Mutations in a nanobody designed against an ABM domain-containing protein

The target is an ABM domain-containing protein from Gammaproteobacteria, possibly shown as a single domain.

Target sequence: MSFQLLVQFPVKPDQVDGFLQLLQGAKSRIAAAEGCEGVEVLHSTENPGKVVLSEIWQSKELHDAYAEKMRASGSMNAMAEFLAGAPESEFFEIS

Starting nanobody: QVQLQESGGGLVQAGGSLRLSCAASGSISSDNVMGWYRQAPGKQRELVAAISSLGSTDYANSVKGRFTISRDNAANTVYLQMNSLKPEDTAVYYCNVKNAVRFGRFKSYWGQGTQVTVSS

Here is the predicted structure of the unmutated complex.
């Protein structure tokens, strides 16, 4: 059973283009991770500062292994300067 | 579907170089990620390097500075230049293509693998 993770990013209004470019690099890294079955960057048509990263994972365990590697590398720090607040995320079962 | 033809593996002494190639044929989307993975005996398969159709790259920390991934989009071919090889680089190397499909998914295709053996 596959799981979908949605991560919502509140992006500073003047940082949106740069953040979208940053996420294209992250998309390649996430797509290459063991257990990743899909990744997509979404930009809200109604709220210019809302960006969503959609990830599809074979299991939560495989996502958690990837996330641990990324925390150890410090890769998440680069995102903070673009954001107006903390990202929010949630896993969904795909039905 | 997609077929992958790998080449360039072999036996090499530590400090040497090899260049891996992988040609993809069939139904390849313009939005794809090509990459190299490796698996040593008794270990899990790990990413070595990946490159998007837009040229964005990612490398395993253990190979940064020594390996370079590149691609020829017209030929749908991905390359891995491996320099300063170490015995711990010994593994079967697999080519991978992740084709974008509908609903935010990709479909993954794998090569047969090519053996790289680095002797001390």
């Amino acid at each position: 059973m596959s799981f979908q993770l949605l991560v919502q990013f509140p992006v500073k209004p003047d940082q949106v283009d740069g953040f979208l470019q940053l996420l294209q690099g992250a998309k390649s890294r996430i797509a290459a991770a063991e257990g990743c079955e899909g990744v997509e960057v979404l930009h809200s048509t109604e709220n210019p500062g809302k960006v969503v990263l959609s990830e599809i994972w074979q299991s939560k365990e495989l996502h958690d292994a990837y996330a641990e590697k990324m925390r150890a590398s410090g890769s998440m720090n680069a995102m903070a300067e673009f954001l107006a607040g903390a990202p929010e995320s949630e896993f969904f079962e795909i039905s | 579907q997609v077929q992958l033809q790998e080449s360039g593996g072999g036996l090499v002494q530590a400090g040497g170089s090899l260049r891996l190639s992988c040609a993809a044929s069939g139904s390849i989307s313009s939005d794809n990620v090509m990459g190299w993975y490796r698996q040593a005996p008794g270990k899990q398969r790990e990413l070595v390097a990946a490159i998007s159709s837009l040229g964005s790259t990612d490398y395993a920390n253990s190979v940064k500075g020594r390996f370079t991934i590149s691609r020829d989009n017209a030929a749908n071919t991905v390359y891995l230049q491996m320099n300063s090889l170490k015995p711990e680089d010994t593994a079967v190397y697999y080519c991978n293509v992740k084709n974008a499909v509908r609903f935010g998914r990709f479909k993954s295709y794998w090569g047969q693998g090519t053996q790289v053996t680095v002797s001390s």

The site runs from a target helix (S28 to A32) through a loop (A33 to C36) into a strand (E37 to E40), with I56 and K69 nearby. Both chains are numbered sequentially, without an antibody numbering scheme. All structures and binding outcomes are computed rather than measured. Each round mutates the reference, the best nanobody so far, which stays in place unless a replacement is stated.

Round 1. D58G, F103H and R105S together lower predicted affinity sharply, and no reliable complex emerges. In the reference, CDR2 residue D58 rests on target R29. In CDR3, F103 grazes target I56, while R105 packs against it and forms a salt bridge with target E37. The loss cannot be assigned to one mutation.

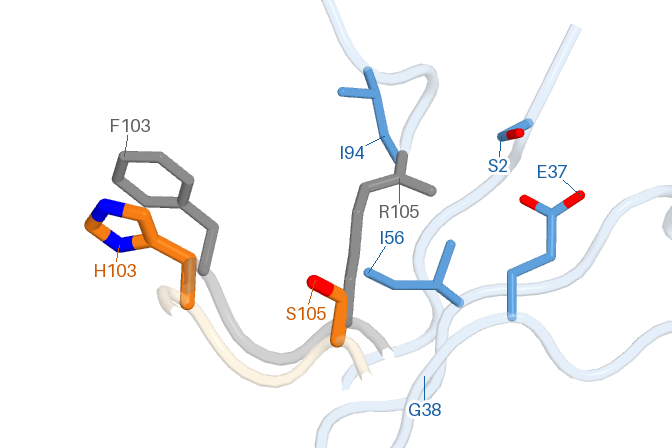
R105S and F103H near target E37, G38 and I56, with old side chains gray, new ones orange and target residues blue. In every panel, a dashed line is a polar contact in that particular model; the discussion ignores those that don't recur across predictions.

Round 2. With S56L in CDR2, modelled association improves greatly, and this becomes the reference. Serine only brushes the target helix, whereas leucine packs on its G25, S28 and R29, plausibly burying more surface. The nanobody also shifts, bringing its V33 onto target A31 and A32 and moving its L47 from target A32 to E34, so the benefit may extend beyond the leucine.

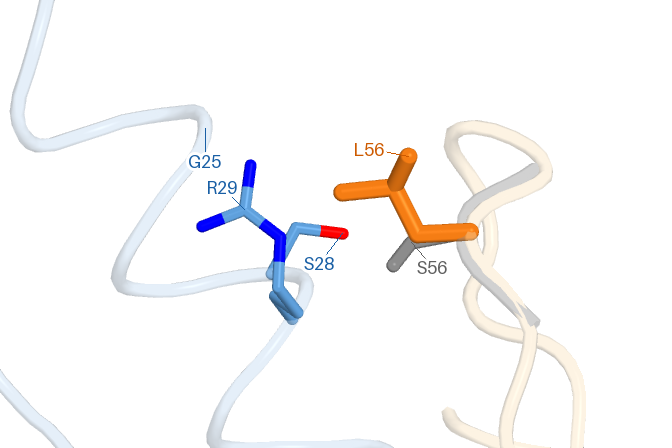
S56L beside target G25, S28 and R29, with the old binder laid onto the new pose.

Round 3. The result for A50H, Y59S and R105Y is poorer predicted binding. In CDR2, histidine extends position 50's contact from target A32 to S28 and R29, while serine gives up a faint contact with target K69. Y105 still packs on target I56. Binder V33 and L47 lose their round 2 contacts, possibly because the bulkier histidine displaces the helix.

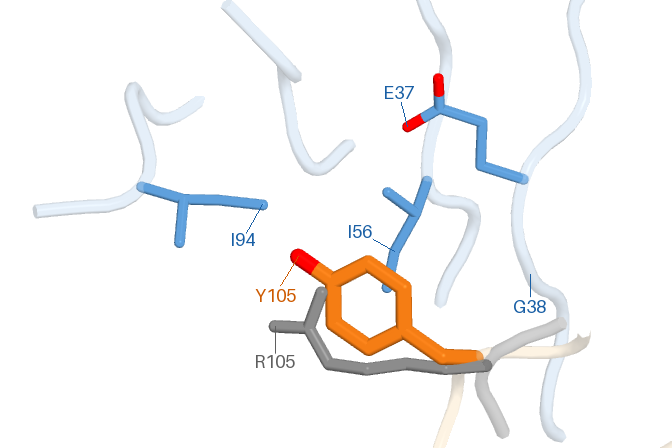
R105Y near target E37, G38 and I56.

Round 4. For R105K, the computed verdict is a large loss. Arginine packs on target I56 in the reference, but lysine yields no dependable pose. Both are positive, so charge alone seems insufficient, and arginine's broad, flat tip may matter.

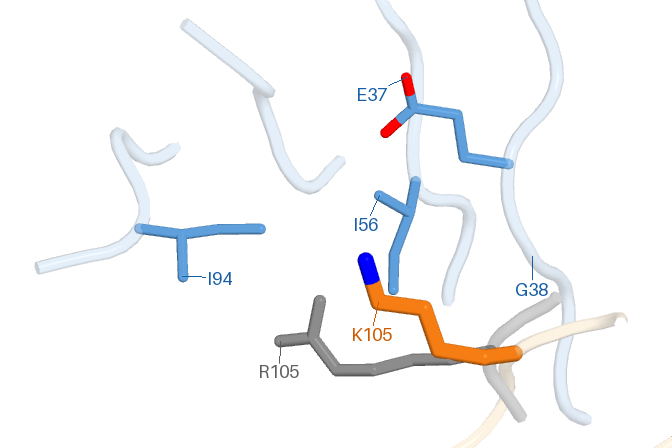
R105K near target E37, G38 and I56.

Round 5. V33M, A50Y and G104H cut predicted affinity steeply, leaving the pose unresolved. V33 in CDR1 and A50 sit against target A32, and G104 in CDR3 makes a backbone hydrogen bond with target V39. All three replacements are larger, so crowding is plausible, though its source is unclear.

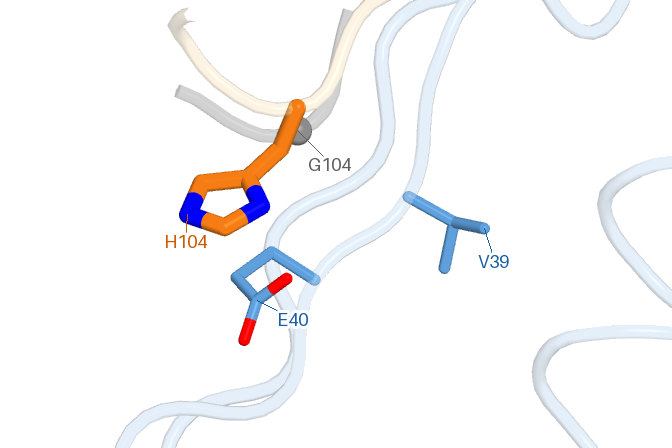
G104H beside target V39 and E40.

Round 6. With F106W, modelled association deteriorates severely, and no convincing complex forms. In CDR3, F106 lies across target A31, E37, G38 and V39, its backbone hydrogen-bonded to that of E37. Tryptophan's double ring is probably too large for this space.

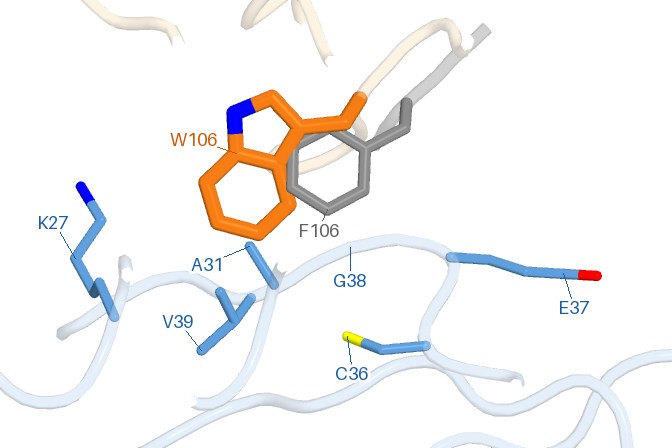
F106W among target A31 and C36 to V39.

Round 7. F106N gives weaker predicted binding. Asparagine keeps its hold on target E37 but no longer reaches A31, G38 or V39. Binder K98 and G104 lose hydrogen bonds to the target backbone, despite new polar contacts from R105. A small polar side chain apparently cannot replace the ring's packing.

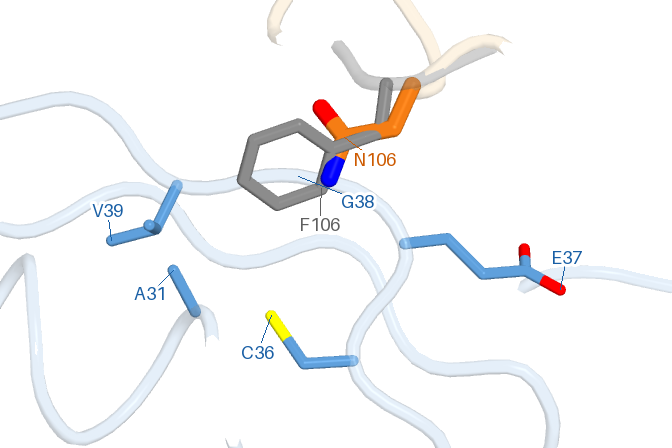
F106N among target A31 and C36 to V39.

Round 8. For F106Y, the computed verdict is a gain, making it the reference. Tyrosine keeps the same packing partners and backbone bond as phenylalanine. A single aromatic ring seems to suit this space, but the contacts do not explain why the hydroxyl helps.

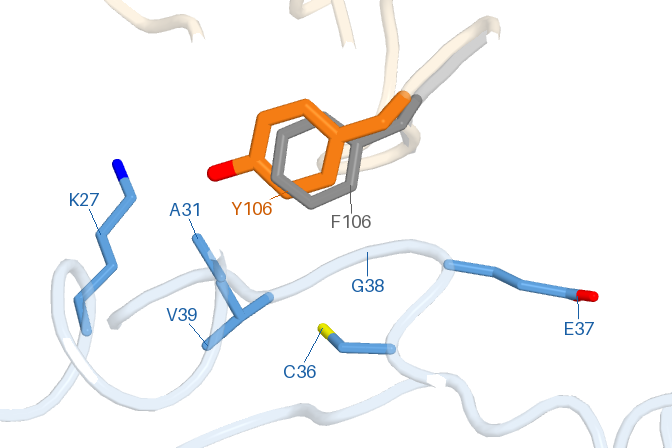
F106Y among target A31 and C36 to V39.

Round 9. L54S in CDR2 greatly reduces predicted affinity. Packing on target S28 gives way to a hydrogen bond with it, while binder S52 loses S28 and A50 loses target A32. The leucine may help position the surrounding loop, a role the new bond does not appear to fill.

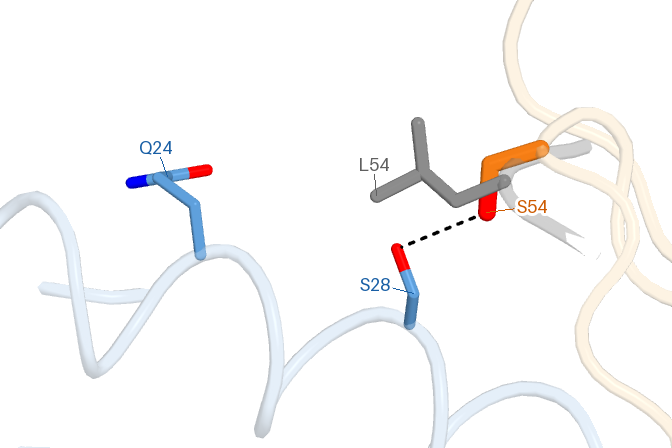
L54S near target Q24 and S28.

Round 10. With L56G, F103G and G104S, modelled association improves, and all three enter the reference. G56 trades leucine's packing for a backbone hydrogen bond to target S28, and position 103 remains peripheral. S104 exchanges the backbone bond with target V39 for packing and a hydrogen bond on E40, whose carboxylate suits a hydroxyl partner. Binder D58 gains target A32, while L54 leaves target S28. No mutation can be credited individually.

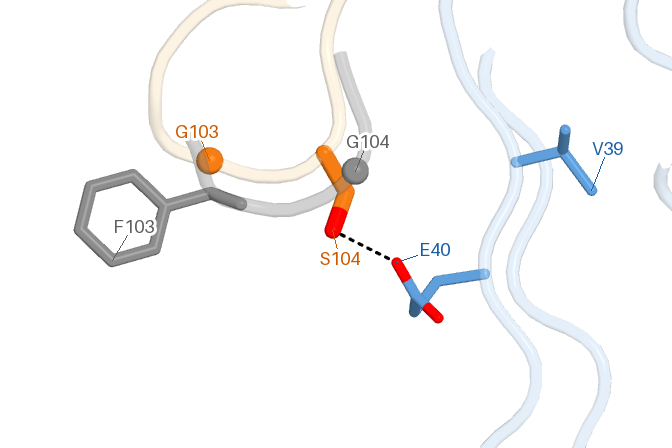
G104S and F103G near target V39 and E40.

Round 11. G56T results in poorer predicted binding. Threonine hydrogen-bonds to target S28 and packs on S28 and R29, but the bond from glycine's backbone goes, and binder D58 leaves target A33. Leucine helped here in an earlier setting, so the cost may reflect the present loop conformation rather than size alone.

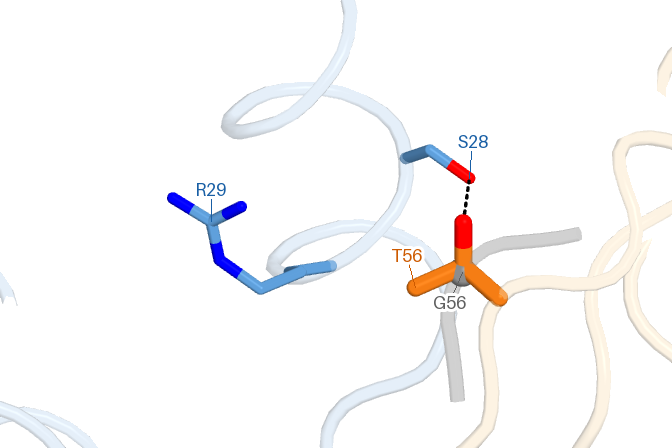
G56T beside target S28 and R29.

Round 12. For D58K, the computed verdict is a heavy loss. Aspartate packs on target A32 and A33 and forms a salt bridge with K69. Lysine keeps only A32 and puts a positive charge near K69, and binder Y59 loses its backbone hydrogen bond to that residue. Repulsion is the likely cause.

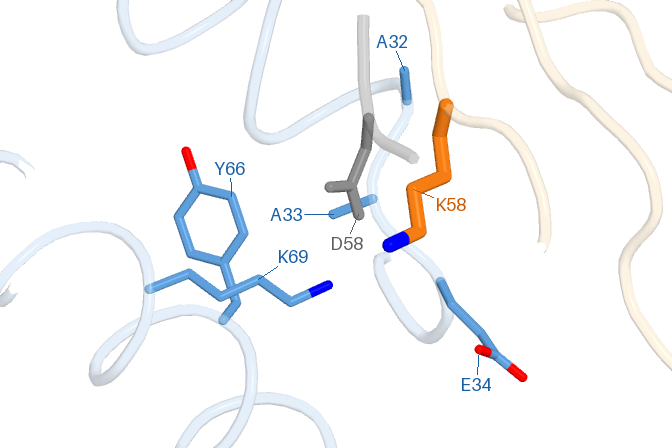
D58K near target A32, A33, E34 and K69.

Round 13. T57A in CDR2 leaves predicted affinity essentially unchanged. Both residues only skim target R29 and A32, suggesting that threonine's side chain contributes little.

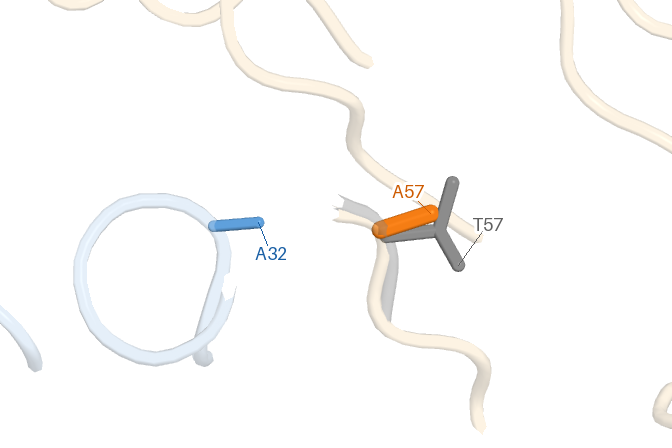
T57A near target A32.

Round 14. With G56D, S104T and R105P, modelled association deteriorates. D56 meets target S28 and R29 much as threonine did, T104 loses the hold on target E40, and P105 still packs on target I56. Binder Y106 also leaves target A31. Any of the three mutations could be responsible.

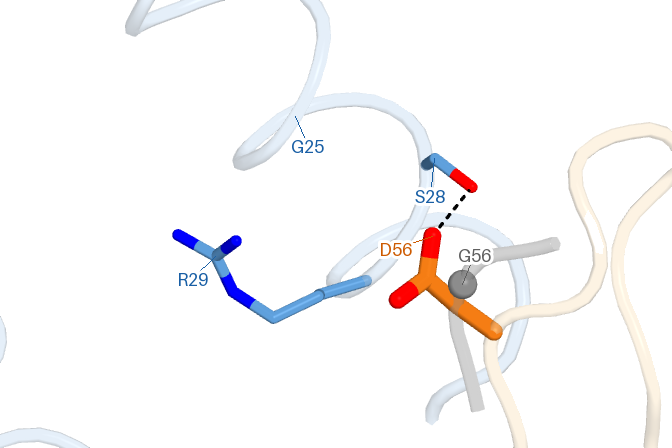
G56D beside target G25, S28 and R29.

Round 15. D58W leaves predicted binding about the same. Tryptophan gives up target A32, A33 and the K69 salt bridge, and packs on R29 as the nanobody shifts. The new packing may offset these losses. The salt bridge thus appears replaceable, consistent with repulsion contributing to lysine's penalty.

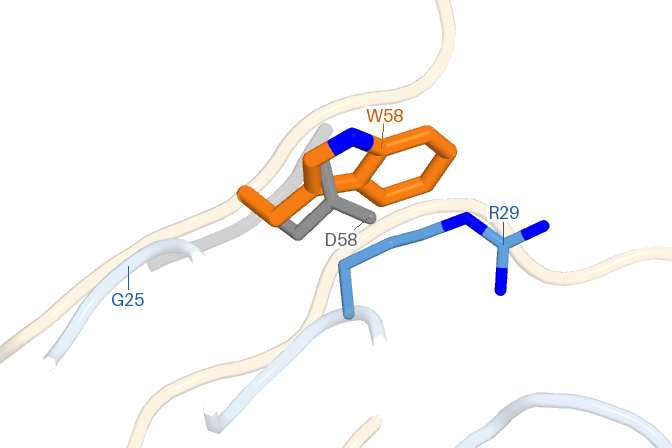
D58W near target G25 and R29, with the old binder laid onto the new pose.

Round 16. For S52R, G56D and Y106F, the computed verdict is a large loss, with no trustworthy pose. The mutations alter both CDR2 residues that hydrogen-bond to target S28 and undo round 8. A long arginine may crowd the helix, but it is not tested alone.

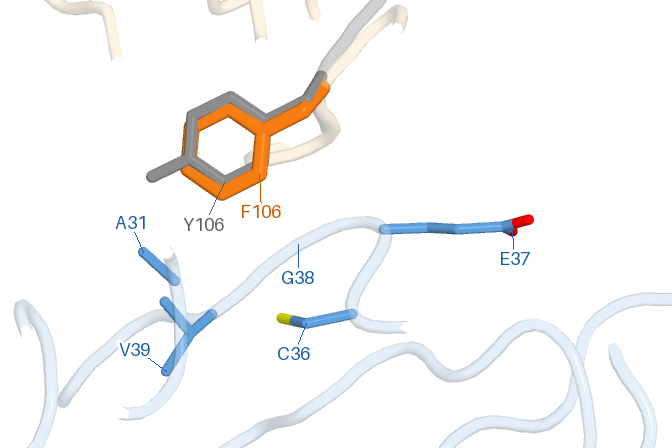
Y106F among target A31 and C36 to V39.

Round 17. T57G keeps predicted affinity roughly level. Glycine, like threonine, sits at the fringe of target R29 and A32. Binder S52 loses its hydrogen bond to target S28 while S104 gains a backbone bond with target V39, changes that may cancel.

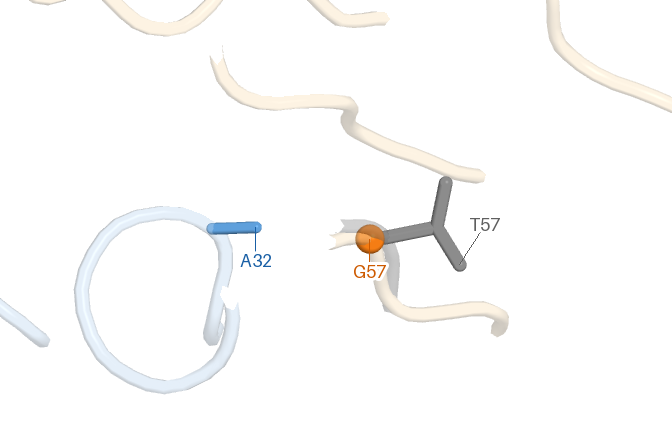
T57G near target A32.

Round 18. With K98R in CDR3, modelled association weakens. Lysine hydrogen-bonds to the backbone of target A31, A33 and C36, whereas arginine reaches only A31 and C36. Binder V33 and Y59 also lose contacts. Lysine's compact amino group probably fits this cluster of carbonyls better.

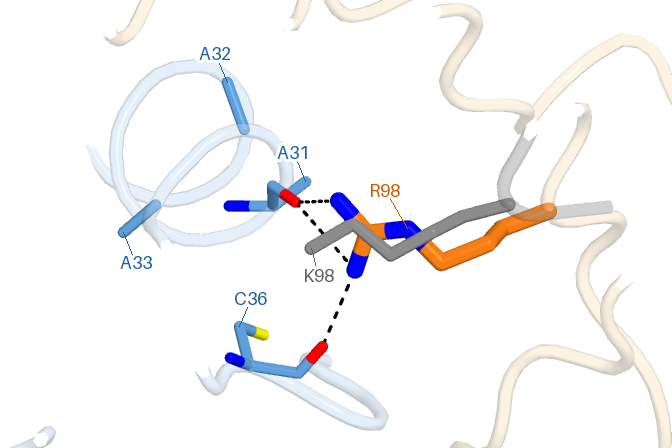
K98R among target A31, A32, A33 and C36.

Round 19. A50I gives much poorer predicted binding. Isoleucine adds target S28 to the A32 contact, but the nanobody shifts, its V33 leaving target A31 and A32 and its L47 leaving E34. As with histidine and tyrosine here, the extra bulk may prevent close seating on the helix.

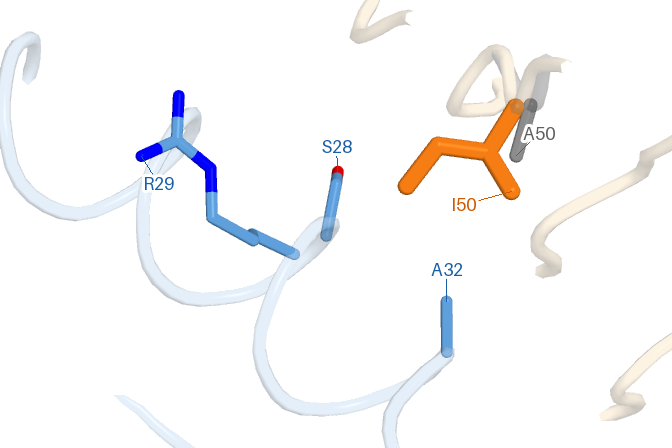
A50I near target S28, R29 and A32, with the old binder laid onto the new pose.

The best design is that of round 10, carrying S56G, F103G, G104S and F106Y relative to the start. Its interface is modelled with confidence, and its predicted binding is far stronger than the starting nanobody's.

Final nanobody: QVQLQESGGGLVQAGGSLRLSCAASGSISSDNVMGWYRQAPGKQRELVAAISSLGGTDYANSVKGRFTISRDNAANTVYLQMNSLKPEDTAVYYCNVKNAVRGSRYKSYWGQGTQVTVSS

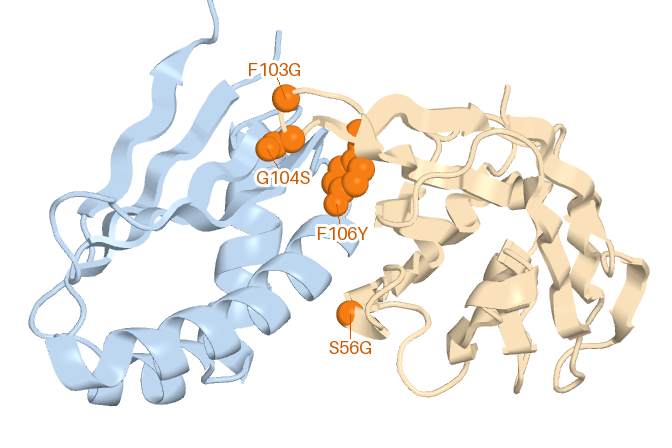
The final complex, with the target pale blue, the binder pale orange and side chains that differ from the start as orange spheres.

Along the target helix, the predictions favor compact nonpolar binder residues, V33 and A50, against A32, with S52 and the G56 backbone hydrogen-bonding to target S28 and leucine retained at 54. At the target loop, they favor K98 for the backbone carbonyls and framework L47 against E34. Binder D58 and the Y59 backbone engage target K69, although tryptophan at 58 does about as well. Along the strand, they favor a single aromatic ring at binder 106, preferably tyrosine, with R105 on target I56 and S104 on E40, the last supported only by combined mutations. Binder position 57 tolerates smaller residues. The predictions disfavor bulk at 50, serine at 54, threonine at 56, a positive charge at 58, tryptophan or asparagine at 106, and swapping lysine and arginine at either 98 or 105.